# Minibinder design against a *Hydrogenovibrio marinus* transglycosylase SLT domain-containing protein

Target, the transglycosylase SLT domain-containing protein: MGALIEKCTPPSHWKVMKRLVQVESGGNPLAINVNAPGVQFPKPKNKYQAKQLLRELLSRGYSVDIGLAQINSQHFKQGRDFASRGFKAEDALDPCINLKMGALLISEAYRRHNDNLVAALSVYNTGNPEKGLENGYVEKYIPKK

Starting binder: MTEEEFFRNVLDAAKAAFKGVTEEEAREFYRENRGFMDKMLRKENEAPEGDKLDAMLTILQKAVVKFGAWRRRKRQ

Predicted complex (target, then binder):
């Protein structure tokens, strides 16, 4: 996993991205999570199964987090950042594309929130600069010892 | 980065790691550890623009460890 992060992201992001990938997916490039309670599905064993699952979930209108950095499907809606760059949600299943998307999103959040890392991580998780602190997400990046 | 912006990063990181952290406590920590804080802020400001995110993560991890040790000493 570390070698892939170093191949696909600039050296300036390696530390944050290595921790973020572990926190978000445990290093699983086929990780798919639905942002709705009570939705259950078998975990995909390969990219084909992951694509089929992703298409089904999106067709039902779910918000879905995709791949190593858990890129949210809303970024692929018409007029949004990755859609306007020509990407489809299925592209986030490619490990290198996913890592580049994650690095861009966390960097943009950092800049928008006055270079406050806690706010940036919180925004990455929840879209809100405070809720990721309250729900324990940010704590995962800050070792106590 | 300004000193106030850096202080806010430290305060928020301490709040993420520990319960009941107030701004007043964090300012006391900052004052009593001024040499460390000045060095860390300088490291962040001297970091190349592309490296500032990773540098901040490293700095906050160190600061939180120091905050925890400082807090334990103050409460014993």
């Amino acid at each position: 996993m570390g070698a892939l992060i170093e191949k696909c992201t600039p050296p300036s992001h390696w530390k944050v991205m290595k921790r973020l990938v572990q926190v978000e997916s445990g290093g699983n490039p086929l990780a798919i999570n639905v942002n709705a309670p009570g939705v259950q599905f078998p975990k995909p064993k390969n990219k084909y199964q992951a694509k089929q699952l992703l298409r089904e979930l999106l067709s039902r209108g779910y918000s879905v987090d995709i791949g190593l950095a858990q890129i949210n499907s809303q970024h692929f809606k018409q007029g949004r950042d990755f859609a306007s760059r020509g990407f489809k949600a299925e592209d986030a299943l490619d490990p290198c594309i996913n890592l580049k998307m994650g690095a861009l999103l966390i960097s943009e959040a950092y800049r928008r929130h006055n270079d406050n890392l806690v706010a940036a991580l919180s925004v990455y998780n929840t879209g809100n600069p405070e809720k990721g602190l309250e729900n324990g997400y940010v704590e995962k990046y800050i070792p106590k010892k | 980065m300004t000193e106030e912006e850096f202080f806010r990063n430290v305060l928020d990181a301490a709040k993420a790691a520990f319960k009941g952290v107030t701004e007043e406590e964090a300012r006391e920590f900052y004052r009593e550890n001024r040499g460390f804080m000045d060095k860390m802020l300088r490291k962040e400001n001297e970091a190349p623009e592309g490296d500032k995110l990773d540098a901040m993560l490293t700095i906050l991890q160190k600061a939180v460890v120091k905050f925890g040790a400082w807090r334990r000493r103050k409460r014993q």

All structures and outcomes here are computed by a prediction model, not measured, and real binding may differ.

## 1. Q61D

Benchmarked against the starting design, the Q61D mutant ranks higher for predicted binding. In the binder's third helix, Q61 hydrogen-bonds to the backbone of target Y141 and rests against target P143. Aspartate gives up that hydrogen bond, keeps P143 and forms a salt bridge with target R19.

Binder L57 now also reaches R19, and binder A16 and A17 meet target I142, while binder V64 and V65 lose touch with the target's C-terminal tail. Pairing an acid with the arginine plausibly helps, though the shifted packing may contribute too. This mutant becomes the current lead.

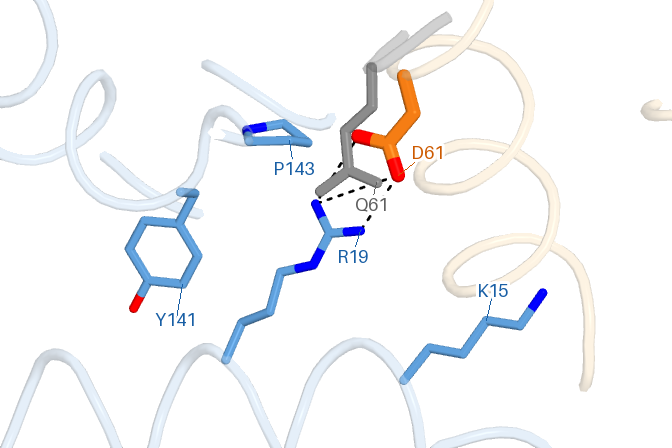
Q61D among target K15, R19, Y141 and P143, with the old side chain gray, the new one orange and target residues blue. Each close-up shows one of several predicted models, with close polar atoms joined by dashes; the description keeps to bonds found in a majority of the models.

## 2. D51N

Per the model, D51N probably lowers affinity for the target. Position 51, near the start of the third helix, lies against target S12 as either residue. Elsewhere, target I142 trades binder A17 for V64. The contacts offer no clear explanation, although an acid often stabilizes the first turn of a helix, and asparagine may do so less well. D51 stays.

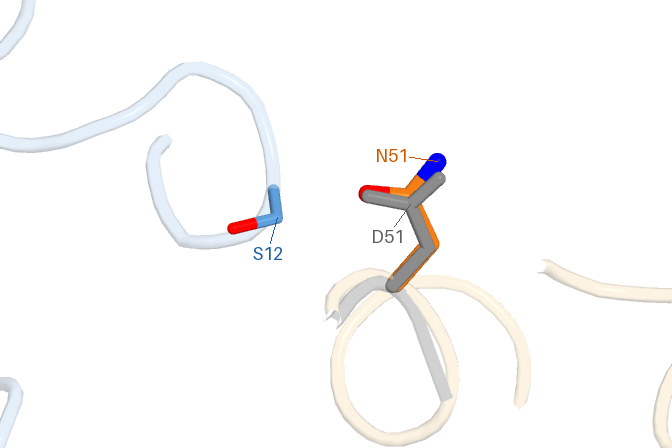
D51N beside target S12.

## 3. K15Y

Here the binder's K15Y is examined, and predicted binding is greatly diminished by it. This first-helix position touches target L133 as either lysine or tyrosine, but the neighboring binder A16 and A17 lose target I142, which meets binder V64 instead. The rigid ring may fit less easily than a flexible lysine, or the lost charge may matter. The contacts alone do not account for so large a drop. The lysine is kept.

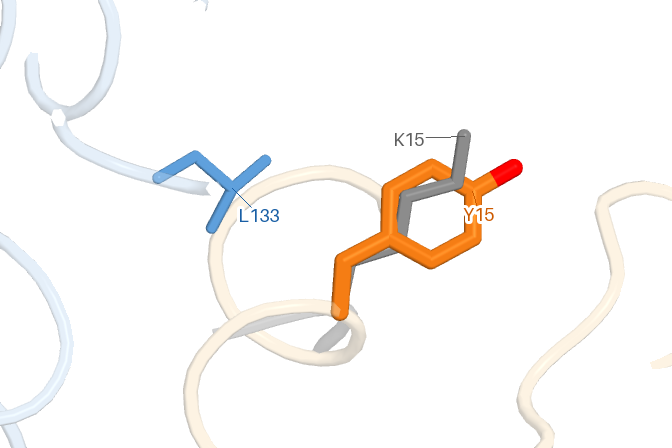
Binder K15Y beside target L133.

## 4. E44R and L60I

With E44R and L60I in place, the binder is predicted to underperform the current lead by a wide margin. In the second helix, E44 hydrogen-bonds to target Y110, and arginine exchanges this for a salt bridge with target D115. Position 60, in the third helix, touches target L117 as either residue, but binder L53 loses L117, and binder A16 and A17 lose target I142.

The new charge pair is evidently not enough to carry the mutant. Either the missing hydrogen bond or the β-branched isoleucine, which suits helices less well than leucine, could be responsible. Neither change is kept.

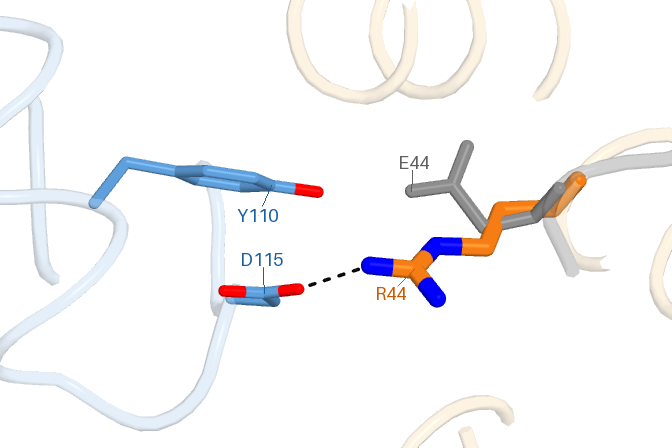
E44R with target Y110 and D115.

## 5. A16G

For A16G, the model's call is much worse. The methyl group of binder A16, in the first helix, sits against target I142, whereas glycine only grazes target L133, E139 and I142. Glycine both removes a small hydrophobic contact and makes a helix more flexible, and the two effects together could explain the cost. A16 stays.

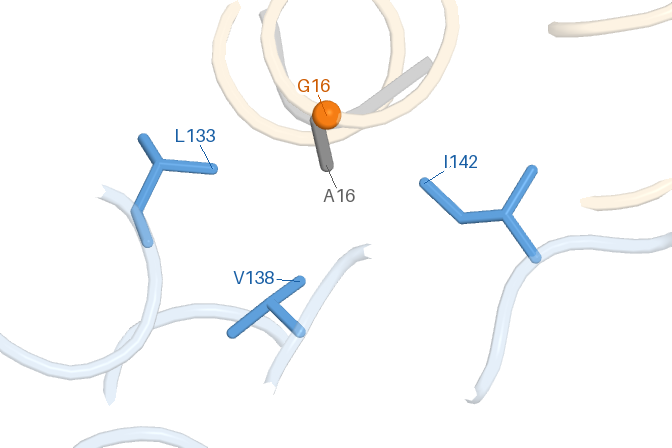
A16G near target L133, V138 and I142.

## 6. E49R and D54E

Benchmarked against the current lead, the mutant carrying E49R and D54E ranks higher for predicted binding. Both changes lie early in the third helix. E49 only brushes target R111, and R49 finds no consistent partner in this structure. E54 does what D54 does, lying against target S12, H13 and K15 and hydrogen-bonding to the backbone of target W14, K15 and V16.

Those residues begin a target helix, where exposed backbone NH groups welcome a carboxylate. The longer glutamate may cap this helix more comfortably, but the contacts do not show why the mutant improves, and neither change is tested alone. Both enter the current lead.

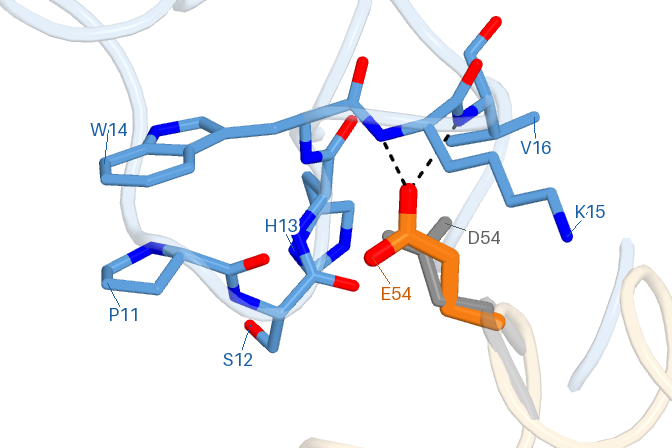
D54E beside the target stretch from P11 to V16.

## 7. E44Y and D61M

Per the model, E44Y and D61M together probably leave affinity about where it is. Y44 keeps the hydrogen bond to target Y110 and adds one to target D115. M61 loses the salt bridge but lies against target R19 and P143. Binder R49 now pairs with D115, while a few packing contacts slip, including binder L53 with target L117.

The R19 salt bridge is therefore dispensable in this combination. Methionine's packing may substitute for it, or a gain at one position may hide a loss at the other. The current lead stands.

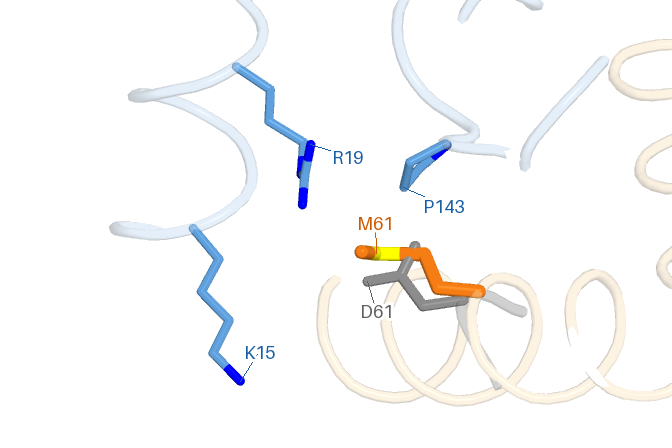
D61M with target K15, R19 and P143.

## 8. G68R

Here G68R is examined, and predicted binding is enhanced by it. G68, late in the third helix, has no lasting contact with the target, and arginine only skims target K145. Farther away, binder R49 forms a salt bridge with target D115.

A glancing contact between two positive residues is an unlikely source of the gain. More plausibly, replacing glycine steadies the helix that carries much of the interface. G68R joins the current lead.

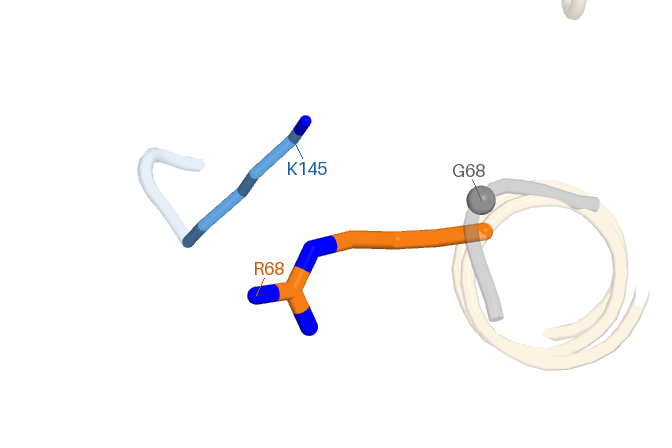
G68R near target K145.

## 9. D12P and L53F

With D12P and L53F in place, the binder falls far behind the current lead in the prediction, and the model cannot place it reliably on the target. In the lead, first-helix D12 hydrogen-bonds to target N116 and touches V118. Third-helix L53 nestles among target V16, I106, Y110 and L117.

Proline cannot make that side-chain hydrogen bond and tends to break helices, while phenylalanine may overfill the hydrophobic pocket. Either could be enough, and both are dropped.

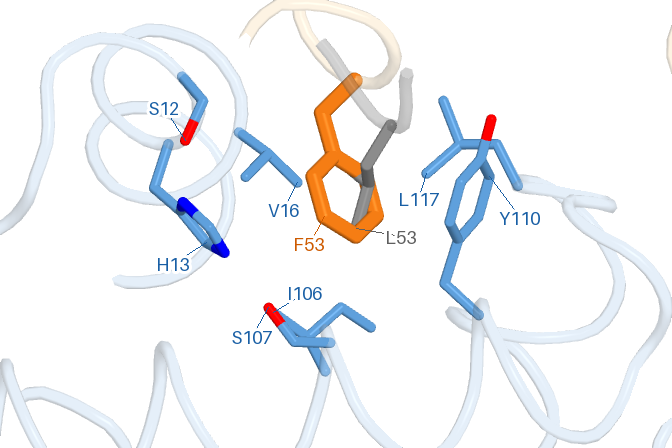
L53F amid target V16, I106, Y110, L117 and their neighbors.

## 10. A16N and E54I

For A16N with E54I, the computed call is much worse, with no dependable bound structure. In the lead, binder A16 fits against target V138 and I142, and binder E54 hydrogen-bonds to the target backbone from H13 to V16. Asparagine brings a larger, polar group to a nonpolar spot, and isoleucine cannot cap a helix with its side chain. Both look unfavorable, but their shares cannot be separated. Neither is kept.

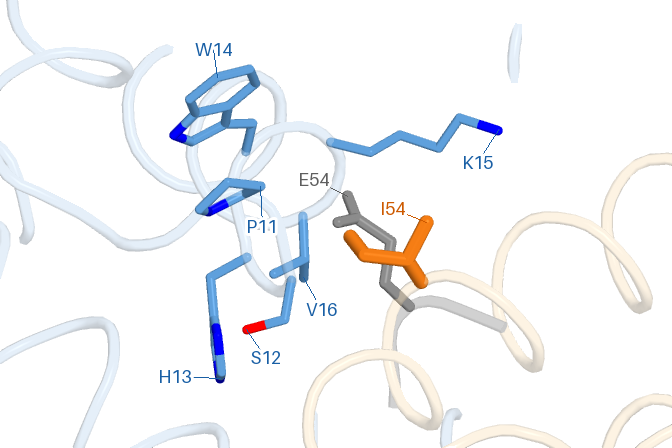
E54I, with the mutant laid onto the earlier design's pose, beside target P11 to V16.

## 11. L53Y

Benchmarked against the current lead, the L53Y mutant ranks far lower for predicted binding. The model again finds no convincing placement, this time after a single change. The pocket formed by target V16, I106, Y110 and L117 accepts leucine but appears too tight for a rigid ring with a polar tip. This makes it more plausible that phenylalanine contributes to the loss in mutant 9. L53 stays.

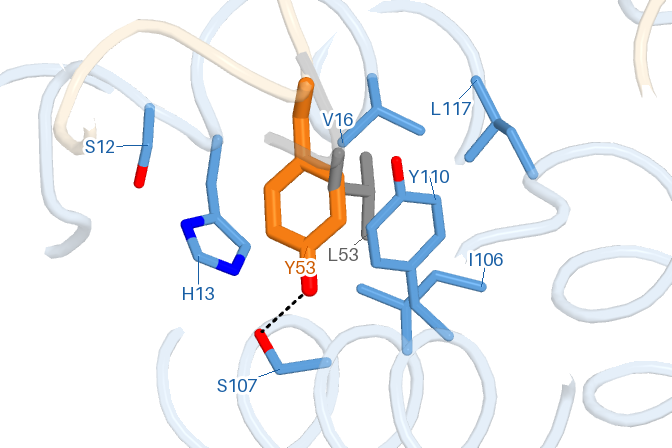
L53Y amid target V16, I106, Y110, L117 and their neighbors.

## 12. L53I

Per the model, L53I probably lowers affinity sharply. Isoleucine keeps target V16 and Y110 and picks up H13, but no longer reaches I106 or L117. Binder E54 shifts, gaining a backbone hydrogen bond with target S12 and losing its packing against H13, and the salt bridge from binder R49 to target D115 disappears.

Leucine and isoleucine are the same size, so shape is the likely issue: branching next to the backbone seems to keep the side chain from filling the pocket. The change is dropped.

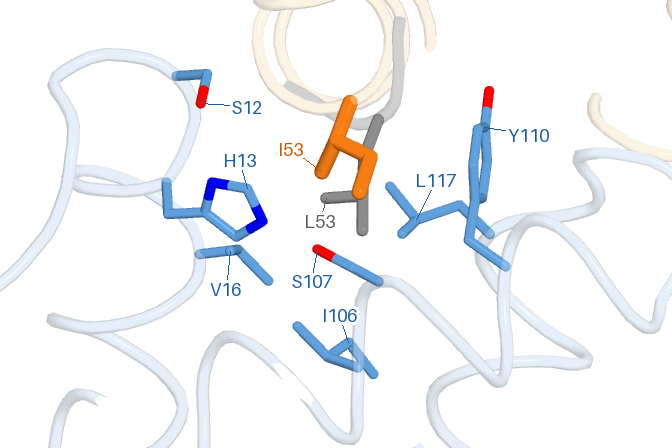
L53I with target H13, V16, I106, Y110 and L117.

## 13. E44Q

Here E44Q is examined, and predicted binding is essentially unaffected by it. Glutamine preserves the hydrogen bond to target Y110 and removes a negative charge lying close to target D115. That repulsion apparently costs little, and the hydrogen bond does not seem to need a charged partner. The current lead keeps E44.

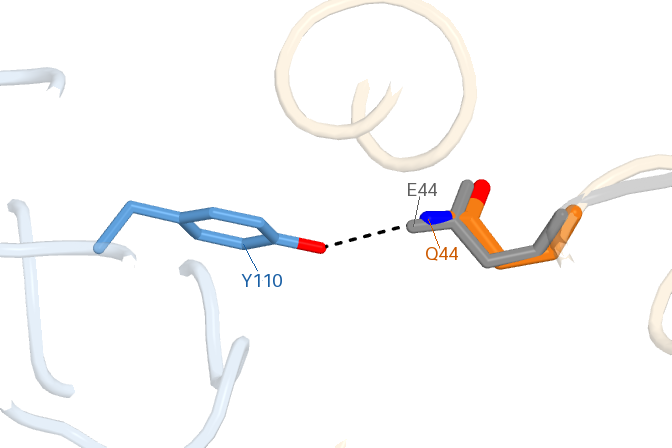
E44Q beside target Y110.

## 14. E44T and L53M

With E44T and L53M in place, the binder is predicted to underperform the current lead. The short threonine loses the hydrogen bond to target Y110 and makes no regular contact of its own, and binder M56 also loses Y110. M53 keeps all of leucine's pocket partners and adds target S107.

Since the pocket stays filled, suspicion falls on the weaker hold on Y110, though this mutant alone cannot establish that. Neither change is carried forward.

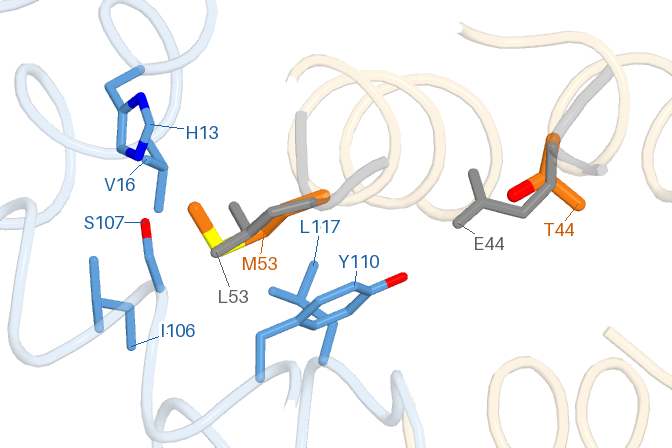
L53M and E44T with target V16, I106, S107, Y110 and L117.

## 15. R68K

For R68K, the model's call is no real difference. Lysine loses arginine's faint contact with target K145, and binder A16 loses target I142, with no evident cost from either. Lysine and arginine both favor helices and carry a positive charge, which fits the idea that position 68 helps through something other than a specific contact. R68 stays.

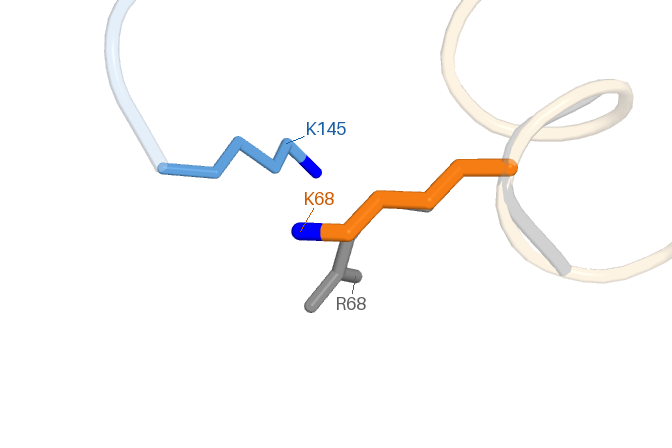
R68K near target K145.

## 16. D61N and R68D

Benchmarked against the current lead, the mutant carrying D61N and R68D ranks far lower for predicted binding, and its position on the target is uncertain. Asparagine removes the charge that pairs with target R19, without offering methionine's nonpolar bulk. Aspartate at 68 reverses a charge and is a poor helix former, and any attraction to target K145 fails to rescue the mutant. Either change may be responsible, and both are dropped.

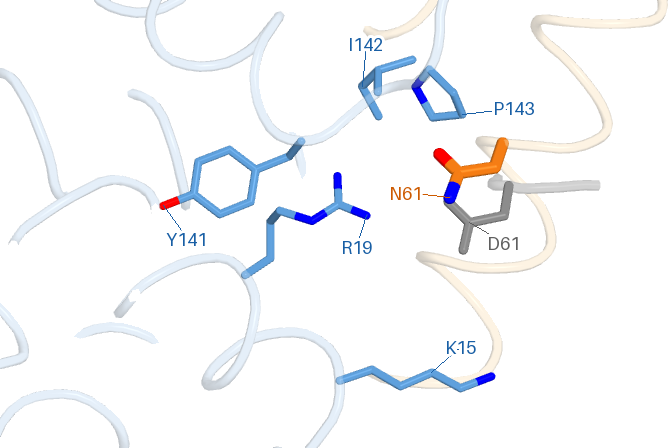
D61N with target K15, R19, Y141, I142 and P143.

## 17. L53M

Per the model, L53M on its own probably does not alter affinity much. Methionine keeps target V16, I106 and Y110, adds S107 and loses L117, while binder E54 gains contact with target W14. A flexible, unbranched chain seems able to adapt to the pocket where isoleucine and tyrosine cannot.

This result also points to E44T as the likely cause of the loss in mutant 14. The current lead retains L53.

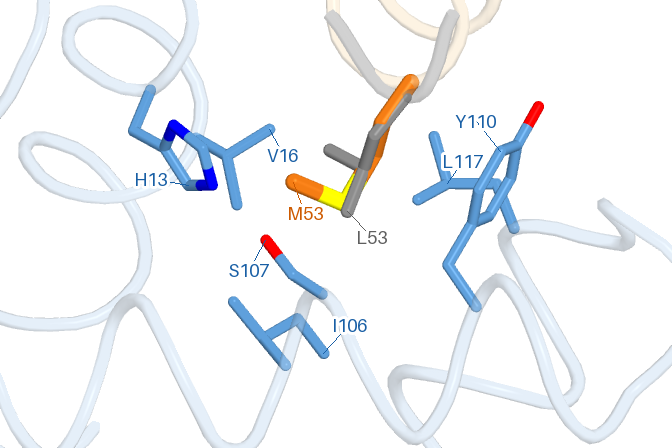
L53M with target V16, I106, S107, Y110 and L117.

## 18. T58D

Here T58D is examined, and predicted binding is little affected by it. In the third helix, T58 hydrogen-bonds to target K15, and aspartate lies against the same lysine and forms a salt bridge with it. Binder A16 loses target I142. The charge pair may gain little over the hydrogen bond because charged groups are already well satisfied by water. T58 stays.

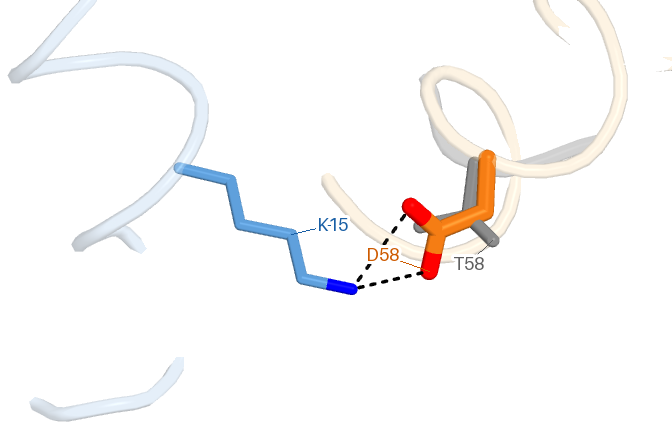
T58D beside target K15.

## The final design and what the predictions favor

The best design overall is mutant 8, which carries E49R, D54E, Q61D and G68R. It is predicted to bind far better than the starting design, with a confidently modelled interface.

Final binder: MTEEEFFRNVLDAAKAAFKGVTEEEAREFYRENRGFMDKMLRKENEAPRGDKLEAMLTILDKAVVKFRAWRRRKRQ

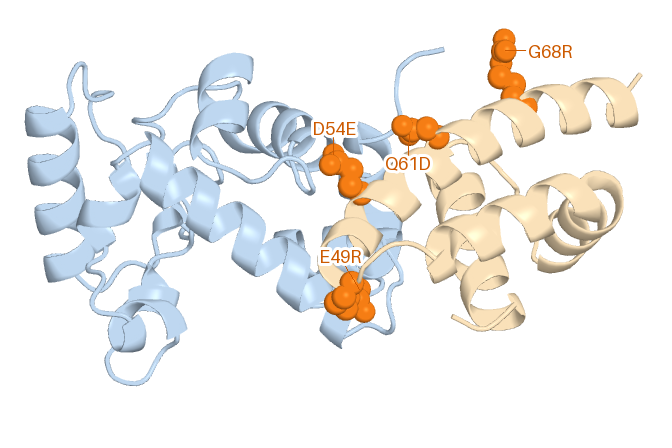
The final complex, with the target pale blue, the binder pale orange and side chains that differ from the start as orange spheres.

The predictions favor leucine or methionine at binder position 53, in the pocket of target V16, I106, Y110 and L117. Binder M56, L57 and L60 extend this hydrophobic patch around target L117. Beside it, an acid at 54 caps the target helix that begins at W14. Position 44 does best with a side chain that can hydrogen-bond to target Y110, as glutamate and glutamine do. Aspartate at 61 suits target R19, although methionine is tolerated alongside Y44.

In the first helix, the predictions favor keeping binder K15 by target L133 and a small alanine at 16 against target V138 and I142. Binder N9 and D12 supply hydrogen bonds around target N116, though neither is tested alone. Away from the main contacts, aspartate is preferred to asparagine at 51, and arginine or lysine to glycine at 68.

The changes to avoid are tyrosine or isoleucine at 53, tyrosine at 15, glycine at 16 and probably threonine at 44. Proline at 12, asparagine at 16 or 61, arginine at 44, phenylalanine at 53, isoleucine at 54 or 60 and aspartate at 68 are suspect, but appear only in pairs. A new salt bridge does not guarantee a predicted gain, so pocket shape, backbone hydrogen bonds and sound helices deserve attention first.